Nanobody design against a staphylococcal N-terminal cleavage protein

The nanobody covers a surface of strands and adjoining loops on an N-terminal cleavage protein from an unclassified Staphylococcus, whose sequence here may be a single domain. All structures and binding outcomes below are computed predictions, not measurements.

Target: MNLQIVNEEYEIKHFITKLNYFKSKAISSNRSIALVFTNNSNIIRVVEEKGNKYKFNIPHGKIVNIAKIKTLNFNKDGNINHFGSIIIAMNQHTYKIILHIEKGRIRYVQI

Starting nanobody: QVQLVESGGGLVQAGGSLRLSCAASGSISSVRDMGWYRQAPGKQRELVAAIFSRGLILYADSVKGRFTLSRDNAKNTVYLQMNSLKPEDTAVYYCNVISANGYWGQGTQVTVSS

In silico complex, binder last:
């Protein structure tokens, strides 16, 4: 077992946990939450409707996106905009994070 | 340490073609995700095309249908075939691994005259 590969998947799973947290927060607060992904960065900016603006990062990650910016919005019902997926390059492997519009299920695949 | 060397840039008339090469020194079997980036004067570096280890290829909308990315595993080389070039394609082009720890080389200048 390669410990570095295991750490990467934990970081990806932790990131997915954060996405699910923001979905739940949008529902419980009855306010939308937007996550702004900037290409070539590991920092995600968070913008809450009538609330805080802050950021978090994906340790050892890098956002790979064709456009400079891509925005994920959780509305107050927990539904998302048409986002599709985001690609995160880690040290050893690259992962595609896939968000389904109606189910809210978030999964990843190594690409 | 694997070094990546860009080549194939130059001056070309609008509508012309160029083929860029990204060659790896030594063994590149562990460097599987590769991308071409470009940076025009006064602009941020942008991803133009990427090829991932499991075969996915991505292109920027501005180059789809005009640029083709390919890999020759026997030569440890990734190519960017650029057709129907436009003045807005003028930039320094860089190849790099797609990872959190990638490095930037000197790049290769592409200049498209009108």
């Amino acid at each position: 077992m390669n410990l570095q590969i295991v750490n990467e998947e934990y970081e990806i799973k932790h990131f997915i946990t954060k996405l699910n947290y923001f979905k739940s927060k949008a529902i419980s607060s009855n306010r939308s939450i937007a996550l702004v992904f900037t290409n070539n960065s590991n920092i995600i900016r968070v913008v809450e409707e009538k609330g805080n603006k802050y950021k978090f990062n994906i340790p050892h990650g890098k956002i790979v996106n064709i456009a400079k910016i891509k925005t994920l919005n959780f509305n107050k019902d927990g539904n998302i905009n048409h986002f599709g997926s985001i690609i995160i390059a880690m040290n050893q492997h690259t992962y595609k994070i896939i968000l389904h519009i109606e189910k809210g299920r978030i999964r990843y695949v190594q690409i | 340490q694997v070094q990546l060397v860009e080549s194939g840039g130059g001056l070309v008339q609008a509508g012309g073609s160029l083929r860029l090469s990204c060659a790896a020194s030594g063994s590149i079997s562990s460097v599987r995700d590769m991308g071409w980036y470009r940076q025009a004067p006064g602009k941020q570096r942008e991803l133009v095309a990427a090829i991932f280890s499991r075969g996915l290829i991505l292109y920027a909308d501005s180059v789809k249908g005009r640029f083709t990315l390919s890999r020759d595993n026997a030569k440890n080389t990734v190519y960017l075939q650029m057709n129907s070039l436009k003045p807005e394609d003028t930039a320094v082009y860089y190849c790099n691994v797609i990872s959190a720890n990638g490095y930037w080389g000197q790049g290769t200048q592409v200049t498209v005259s009108s």

Numbering is sequential along each chain rather than by an antibody scheme. At the start, CDR2 lies against target I66, I87, T94, Q110 and I111, while CDR3 meets target G61, K62, V64 and N91. Binder D33 in CDR1 hydrogen-bonds to target T94, and framework L47 rests on target I66. Every change is to the binder, and each variant is made from and compared with the working design, the best so far.

1. F52K and S53L alter CDR2, where F52 sits against target I87, T94 and I111, and S53 grazes I111. The pair is predicted to diminish binding sharply. No reliable pose emerges, perhaps because a charged lysine suits this largely nonpolar patch poorly.

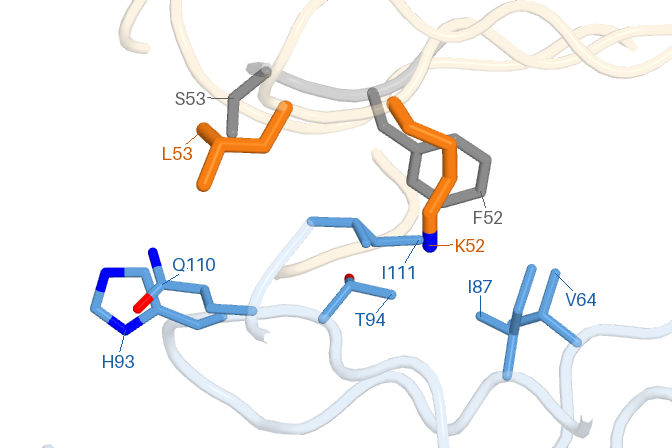
F52K and S53L overlaid on the earlier pose near target I87, T94 and I111, with old side chains gray, new ones orange and target residues blue. The close-ups each come from a single predicted structure, whose polar contacts are dashed; the discussion ignores those that don't recur across predictions.

2. F52I comes with L58M, at a CDR2 residue touching target I66, and A100R, at a CDR3 residue touching target G61. This variant is a much poorer predicted binder, with no dependable placement. Isoleucine may cover less than the ring does, and arginine may crowd the target loop.

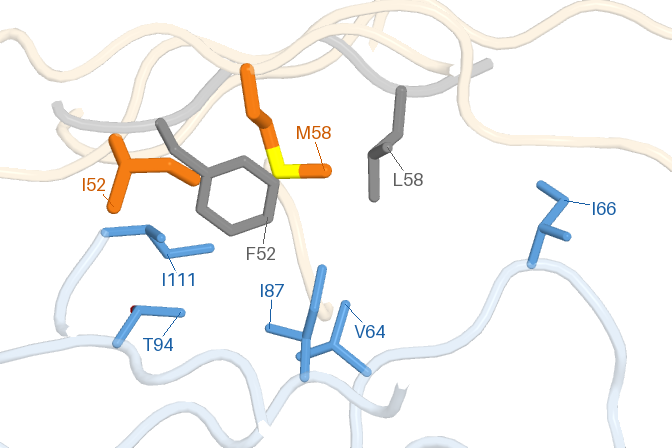
F52I and L58M near target I66, I87 and I111.

3. F52Y and S53N change residues beside target I111, while I98L reshapes CDR3's contact with target V64. Binding is predicted to be weaker. The pose is uncertain, so contacts cannot explain why such mild substitutions fall short.

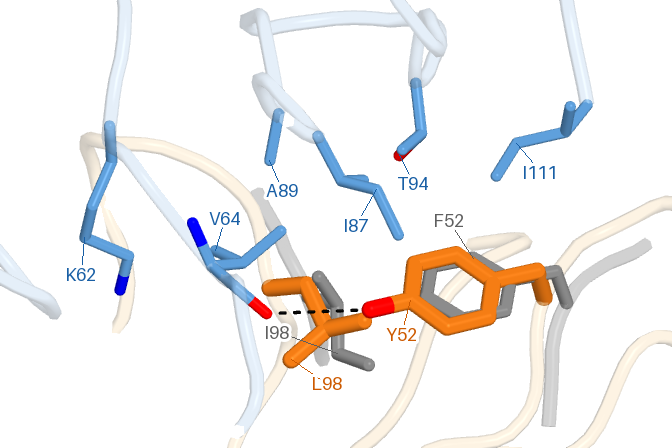
F52Y and I98L near target V64, I87 and T94.

4. S53N and L58I, next to target I111 and I66 respectively, join S99D, whose serine hydrogen-bonds through its backbone to target K62. The variant is far inferior by the score and has no settled pose. Aspartate might seem to suit a nearby lysine, but a backbone bond needs no side-chain charge.

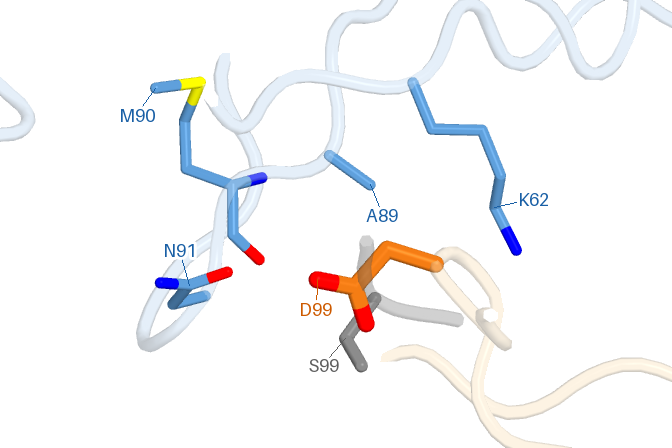
S99D overlaid on the earlier pose near target K62 and N91.

5. F52I and I98T shrink the side chains resting on target I87 and V64, respectively. The variant is predicted to bind far more weakly. Its position is unresolved, and the loss of nonpolar surface in both loops is a plausible cause.

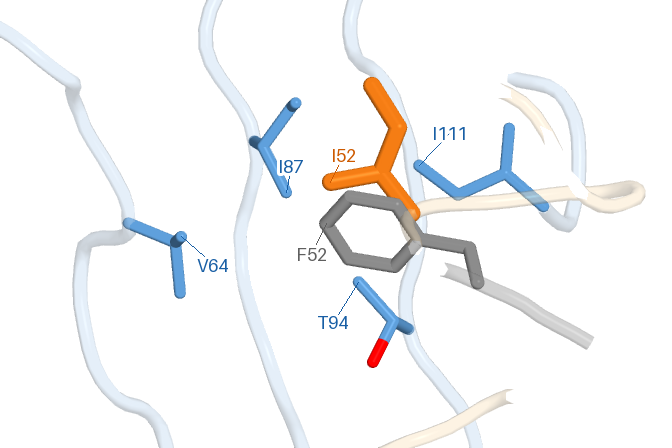
F52I overlaid on the earlier pose near target V64 and I87.

6. F52I, S53W and R54N rewrite three consecutive residues facing target I111. R54 also lies against target Q110 and hydrogen-bonds to the backbones of both residues. Predicted binding is greatly diminished. No clear pose results, possibly because the redistributed bulk no longer fits the target's tail.

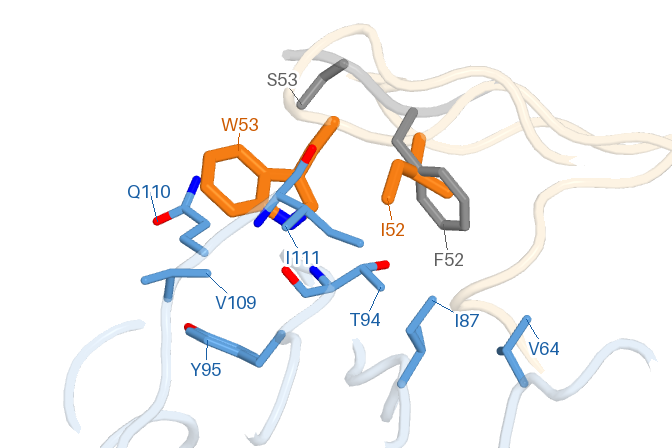
S53W and F52I overlaid on the earlier pose near target I87, Q110 and I111.

7. R54K keeps a positive charge beside target Q110, L58V shortens the contact with target I66, and N101D alters CDR3's hydrogen-bond partner for target N91. The result is a poorer predicted binder. Without a trustworthy pose, no one change can be blamed.

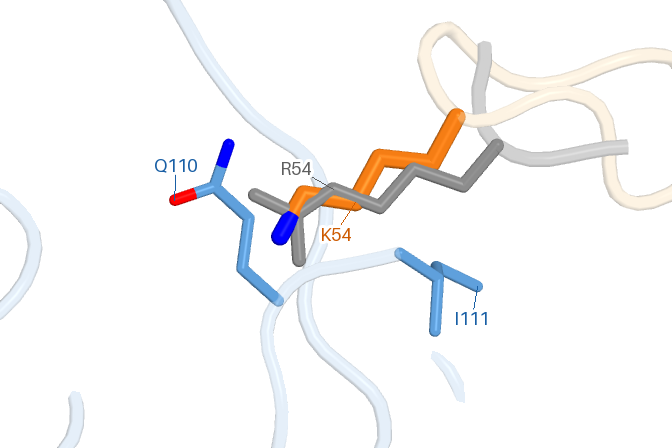
R54K near target Q110 and I111.

8. S53F adds a ring beside target I111, L58V trims the side chain on target I66, and V97E charges a CDR3 position with no steady target contact. By the score, this is much inferior. The binder finds no firm position; valine may be too short, or glutamate may disturb the loop's base.

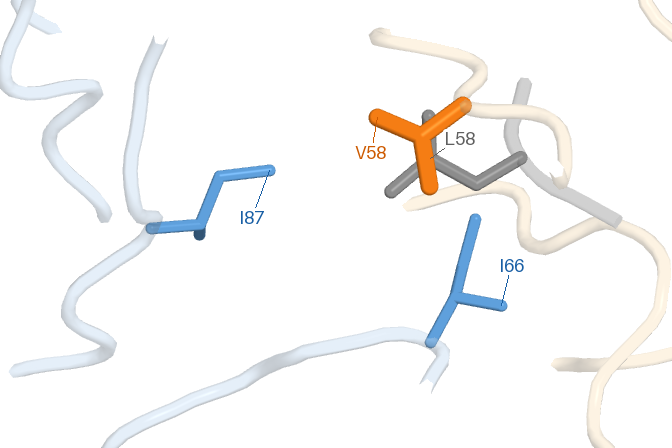
L58V near target I66 and I87.

9. F52Y and R54T change two contacts with target I111, and Y59V replaces a CDR2 residue that brushes target I66. Much weaker binding is predicted, and the pose is doubtful. Threonine may lack the reach to lie along target Q110.

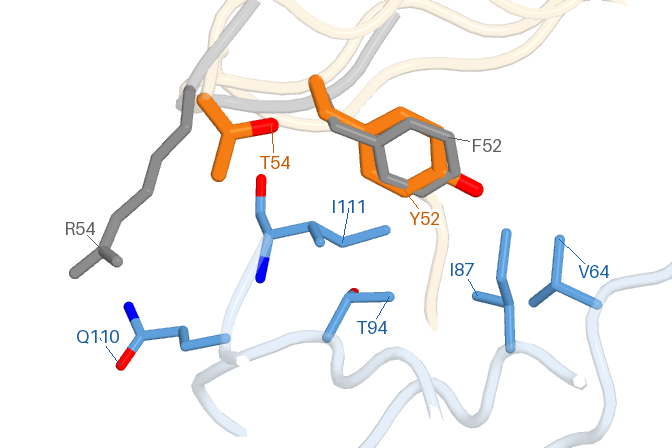
F52Y and R54T overlaid on the earlier pose near target I87, Q110 and I111.

10. F52T removes the ring from target I87, T94 and I111, while A100I enlarges the residue against target G61. Together they are predicted to diminish binding greatly, leaving no reliable pose. A small polar threonine probably covers the ring's patch badly.

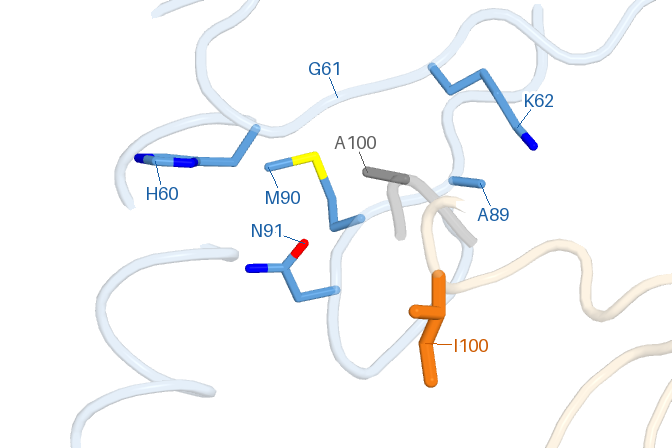
A100I overlaid on the earlier pose near target H60, G61 and M90.

11. S53Q lengthens the residue grazing target I111, and L58I moves the branch point of the side chain on target I66. The pair is predicted to boost binding greatly and becomes the working design. Q53 makes a backbone-to-backbone hydrogen bond with I111, and I58 stays on I66. Binder R32 gains hydrogen bonds to the backbones of target M90, N91 and Q92, while the binder's A100 and N101 lose their contacts with target G61 and N91. The binder seems to settle differently. Since L58I also appears in variant 4, its effect may depend on the accompanying changes.

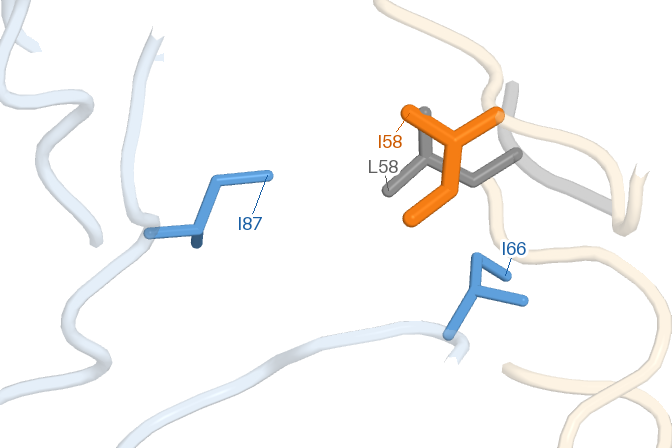
L58I near target I66 and I87.

12. D33S shortens the hydrogen-bond partner of target T94, R54K alters the contact with target Q110 and I111, and L56M changes another CDR2 residue on I111. This is a better predicted binder, and all three changes carry forward. S33 only grazes T94, M56 stays on I111, and K54 keeps its packing and backbone bond to I111 but loses the bond to Q110. Binder R32 gives up its bonds to target M90 and Q92, while binder A100 regains target G61 and both touches and backbone-bonds to M90. Closer seating of CDR3 may outweigh the lost bonds.

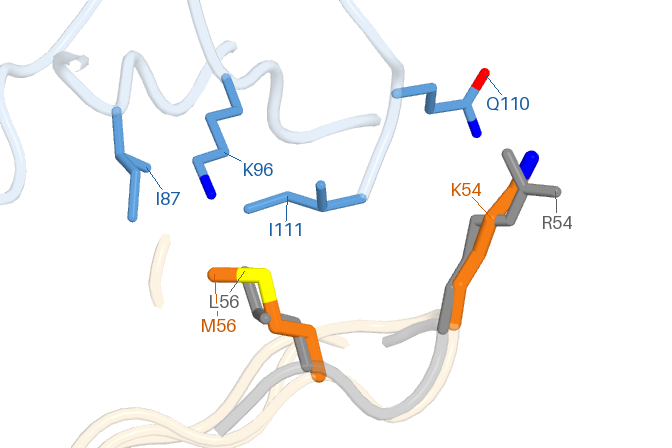
R54K and L56M near target K96, Q110 and I111.

13. V31I changes a CDR1 residue with no steady target contact. With it come A100P, where alanine now touches target H60, G61, M90 and N91, and N101R, where asparagine again bonds to N91. The variant is predicted to bind more tightly and becomes the working design. P100 adds target A89 to its contacts but loses the backbone bond to M90. Binder F52 now reaches target V64, while I31 and R101 make no lasting contact. Proline may fill the space and stiffen CDR3, though its contribution is not isolated.

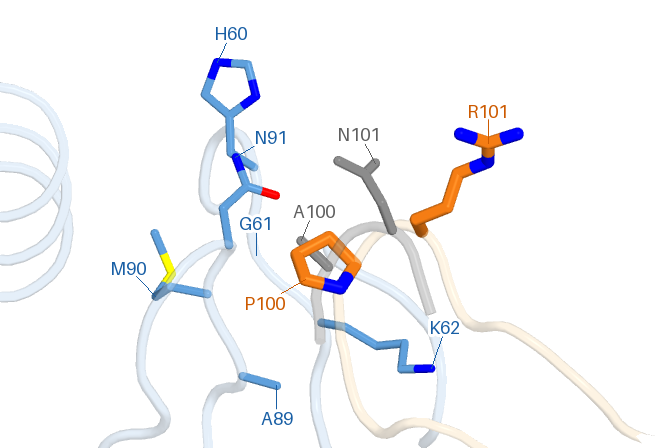
A100P and N101R near target H60, A89, M90 and N91.

14. F52W enlarges the ring on target V64 and I87, S99W adds bulk at the backbone bond to target K62, and P100Q replaces the proline against target A89 and M90. Predicted binding is much diminished. No pose is dependable, and two tryptophans may overfill the interface.

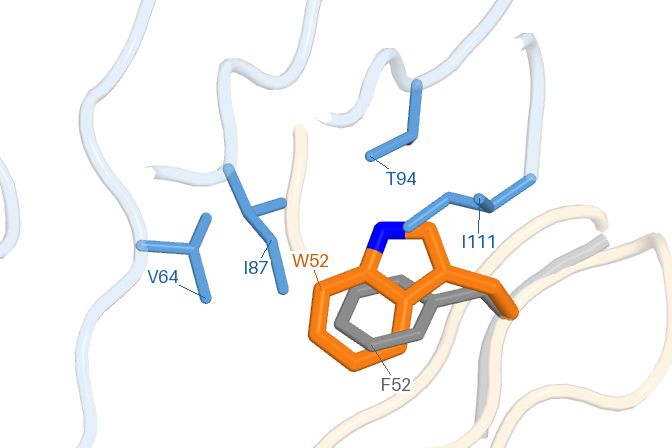
F52W overlaid on the earlier pose near target V64, I87 and I111.

15. K54R restores arginine against target Q110 and I111, while S99I and G102Y enlarge two small CDR3 residues beside target K62. The variant is far inferior by the score, with an uncertain pose. Earlier working designs carry R54, so crowding in CDR3 seems the likelier cause.

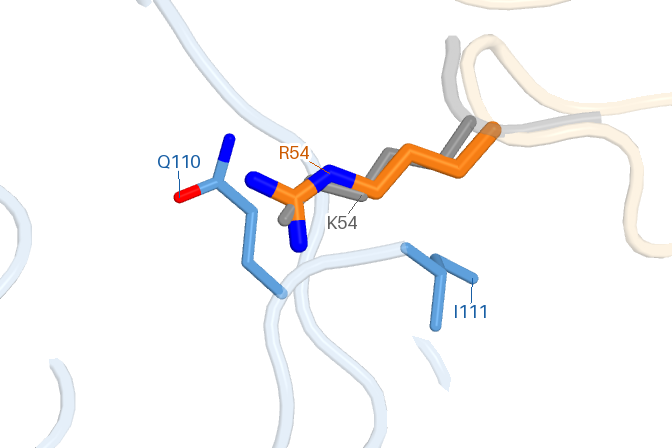
K54R near target Q110 and I111.

16. S33R replaces a serine that now hydrogen-bonds to target T94, and S99Y replaces the one bonded to target K62. A much poorer predicted binder results. It cannot be placed with confidence, suggesting that one or both positions lack room for a large side chain.

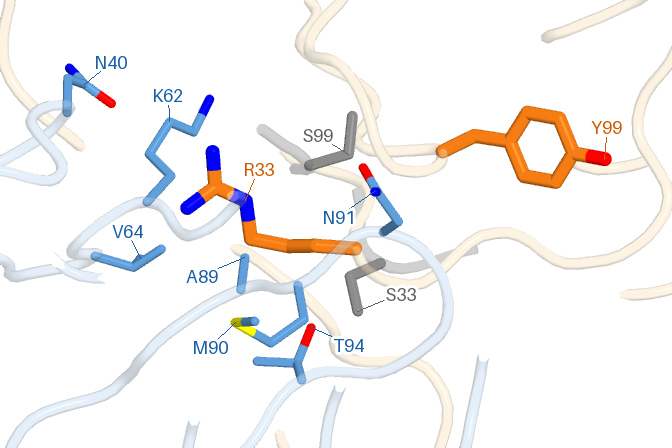
S33R and S99Y overlaid on the earlier pose near target K62 and T94.

17. K54Y and I98W introduce aromatics where lysine lies along target Q110 and I111 and isoleucine meets target V64. The variant is predicted to bind much more weakly. No firm pose appears; the rigid rings may fit these surfaces less well.

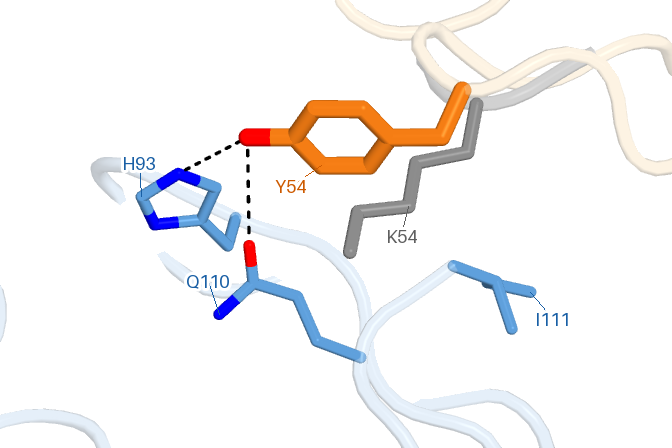
K54Y near target H93, Q110 and I111.

18. M56I alters the contact with target K96 and I111. P100E and G102E add acids where proline nestles against target A89 and M90 and glycine skims target K62. These changes are predicted to diminish binding steeply, with no clear pose. Burying a charge in place of proline could be costly.

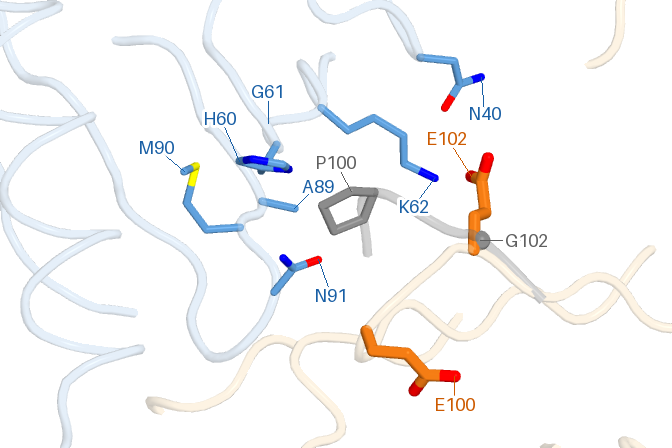
P100E and G102E overlaid on the earlier pose near target H60, K62 and M90.

19. F52W and I98V enlarge one contact with target V64 and shrink another, while Y59I replaces the residue brushing target I66. Far weaker binding is predicted. The pose is unreliable, leaving the cause open.

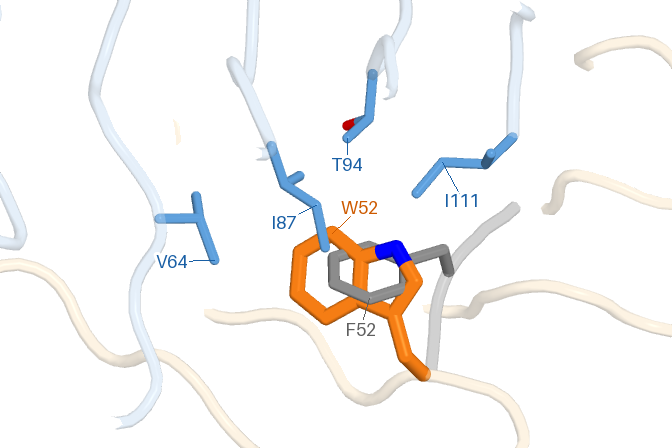
F52W near target V64, I87, T94 and I111.

The best design is variant 13, a far better predicted binder than the start, with a confidently modelled interface. It carries V31I, D33S, S53Q, R54K, L56M, L58I, A100P and N101R.

Final nanobody: QVQLVESGGGLVQAGGSLRLSCAASGSISSIRSMGWYRQAPGKQRELVAAIFQKGMIIYADSVKGRFTLSRDNAKNTVYLQMNSLKPEDTAVYYCNVISPRGYWGQGTQVTVSS

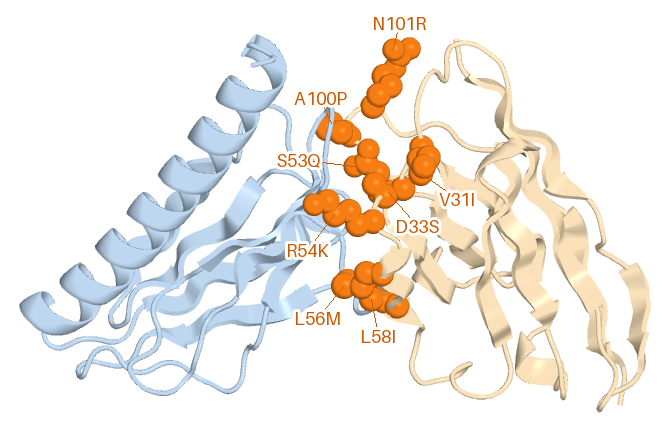
The final complex, with the target pale blue, the binder pale orange and side chains that differ from the start as orange spheres.

The predictions favor nonpolar cover over the target's V64, I66, I87 and I111. Binder F52 is central, I98 meets V64, and L47, I58 and A60 gather on I66. Long, flexible side chains suit the target's tail, with binder K54 on Q110 and I111 and binder M56 on K96 and I111. Compact P100 fits among target H60, G61, A89, M90 and N91.

Polar contacts complete the final model. Binder S33 hydrogen-bonds to target T94, Q53 to the backbone of target Q92, framework Q44 to target K68, and the backbone of S99 to target K62.

The predictions argue against replacing binder F52 or I98, enlarging or charging S99, and adding acids to CDR3. Every such variant fares worse, even with conservative substitutions. Because changes always come in groups, these cautions remain inferences from recurring patterns.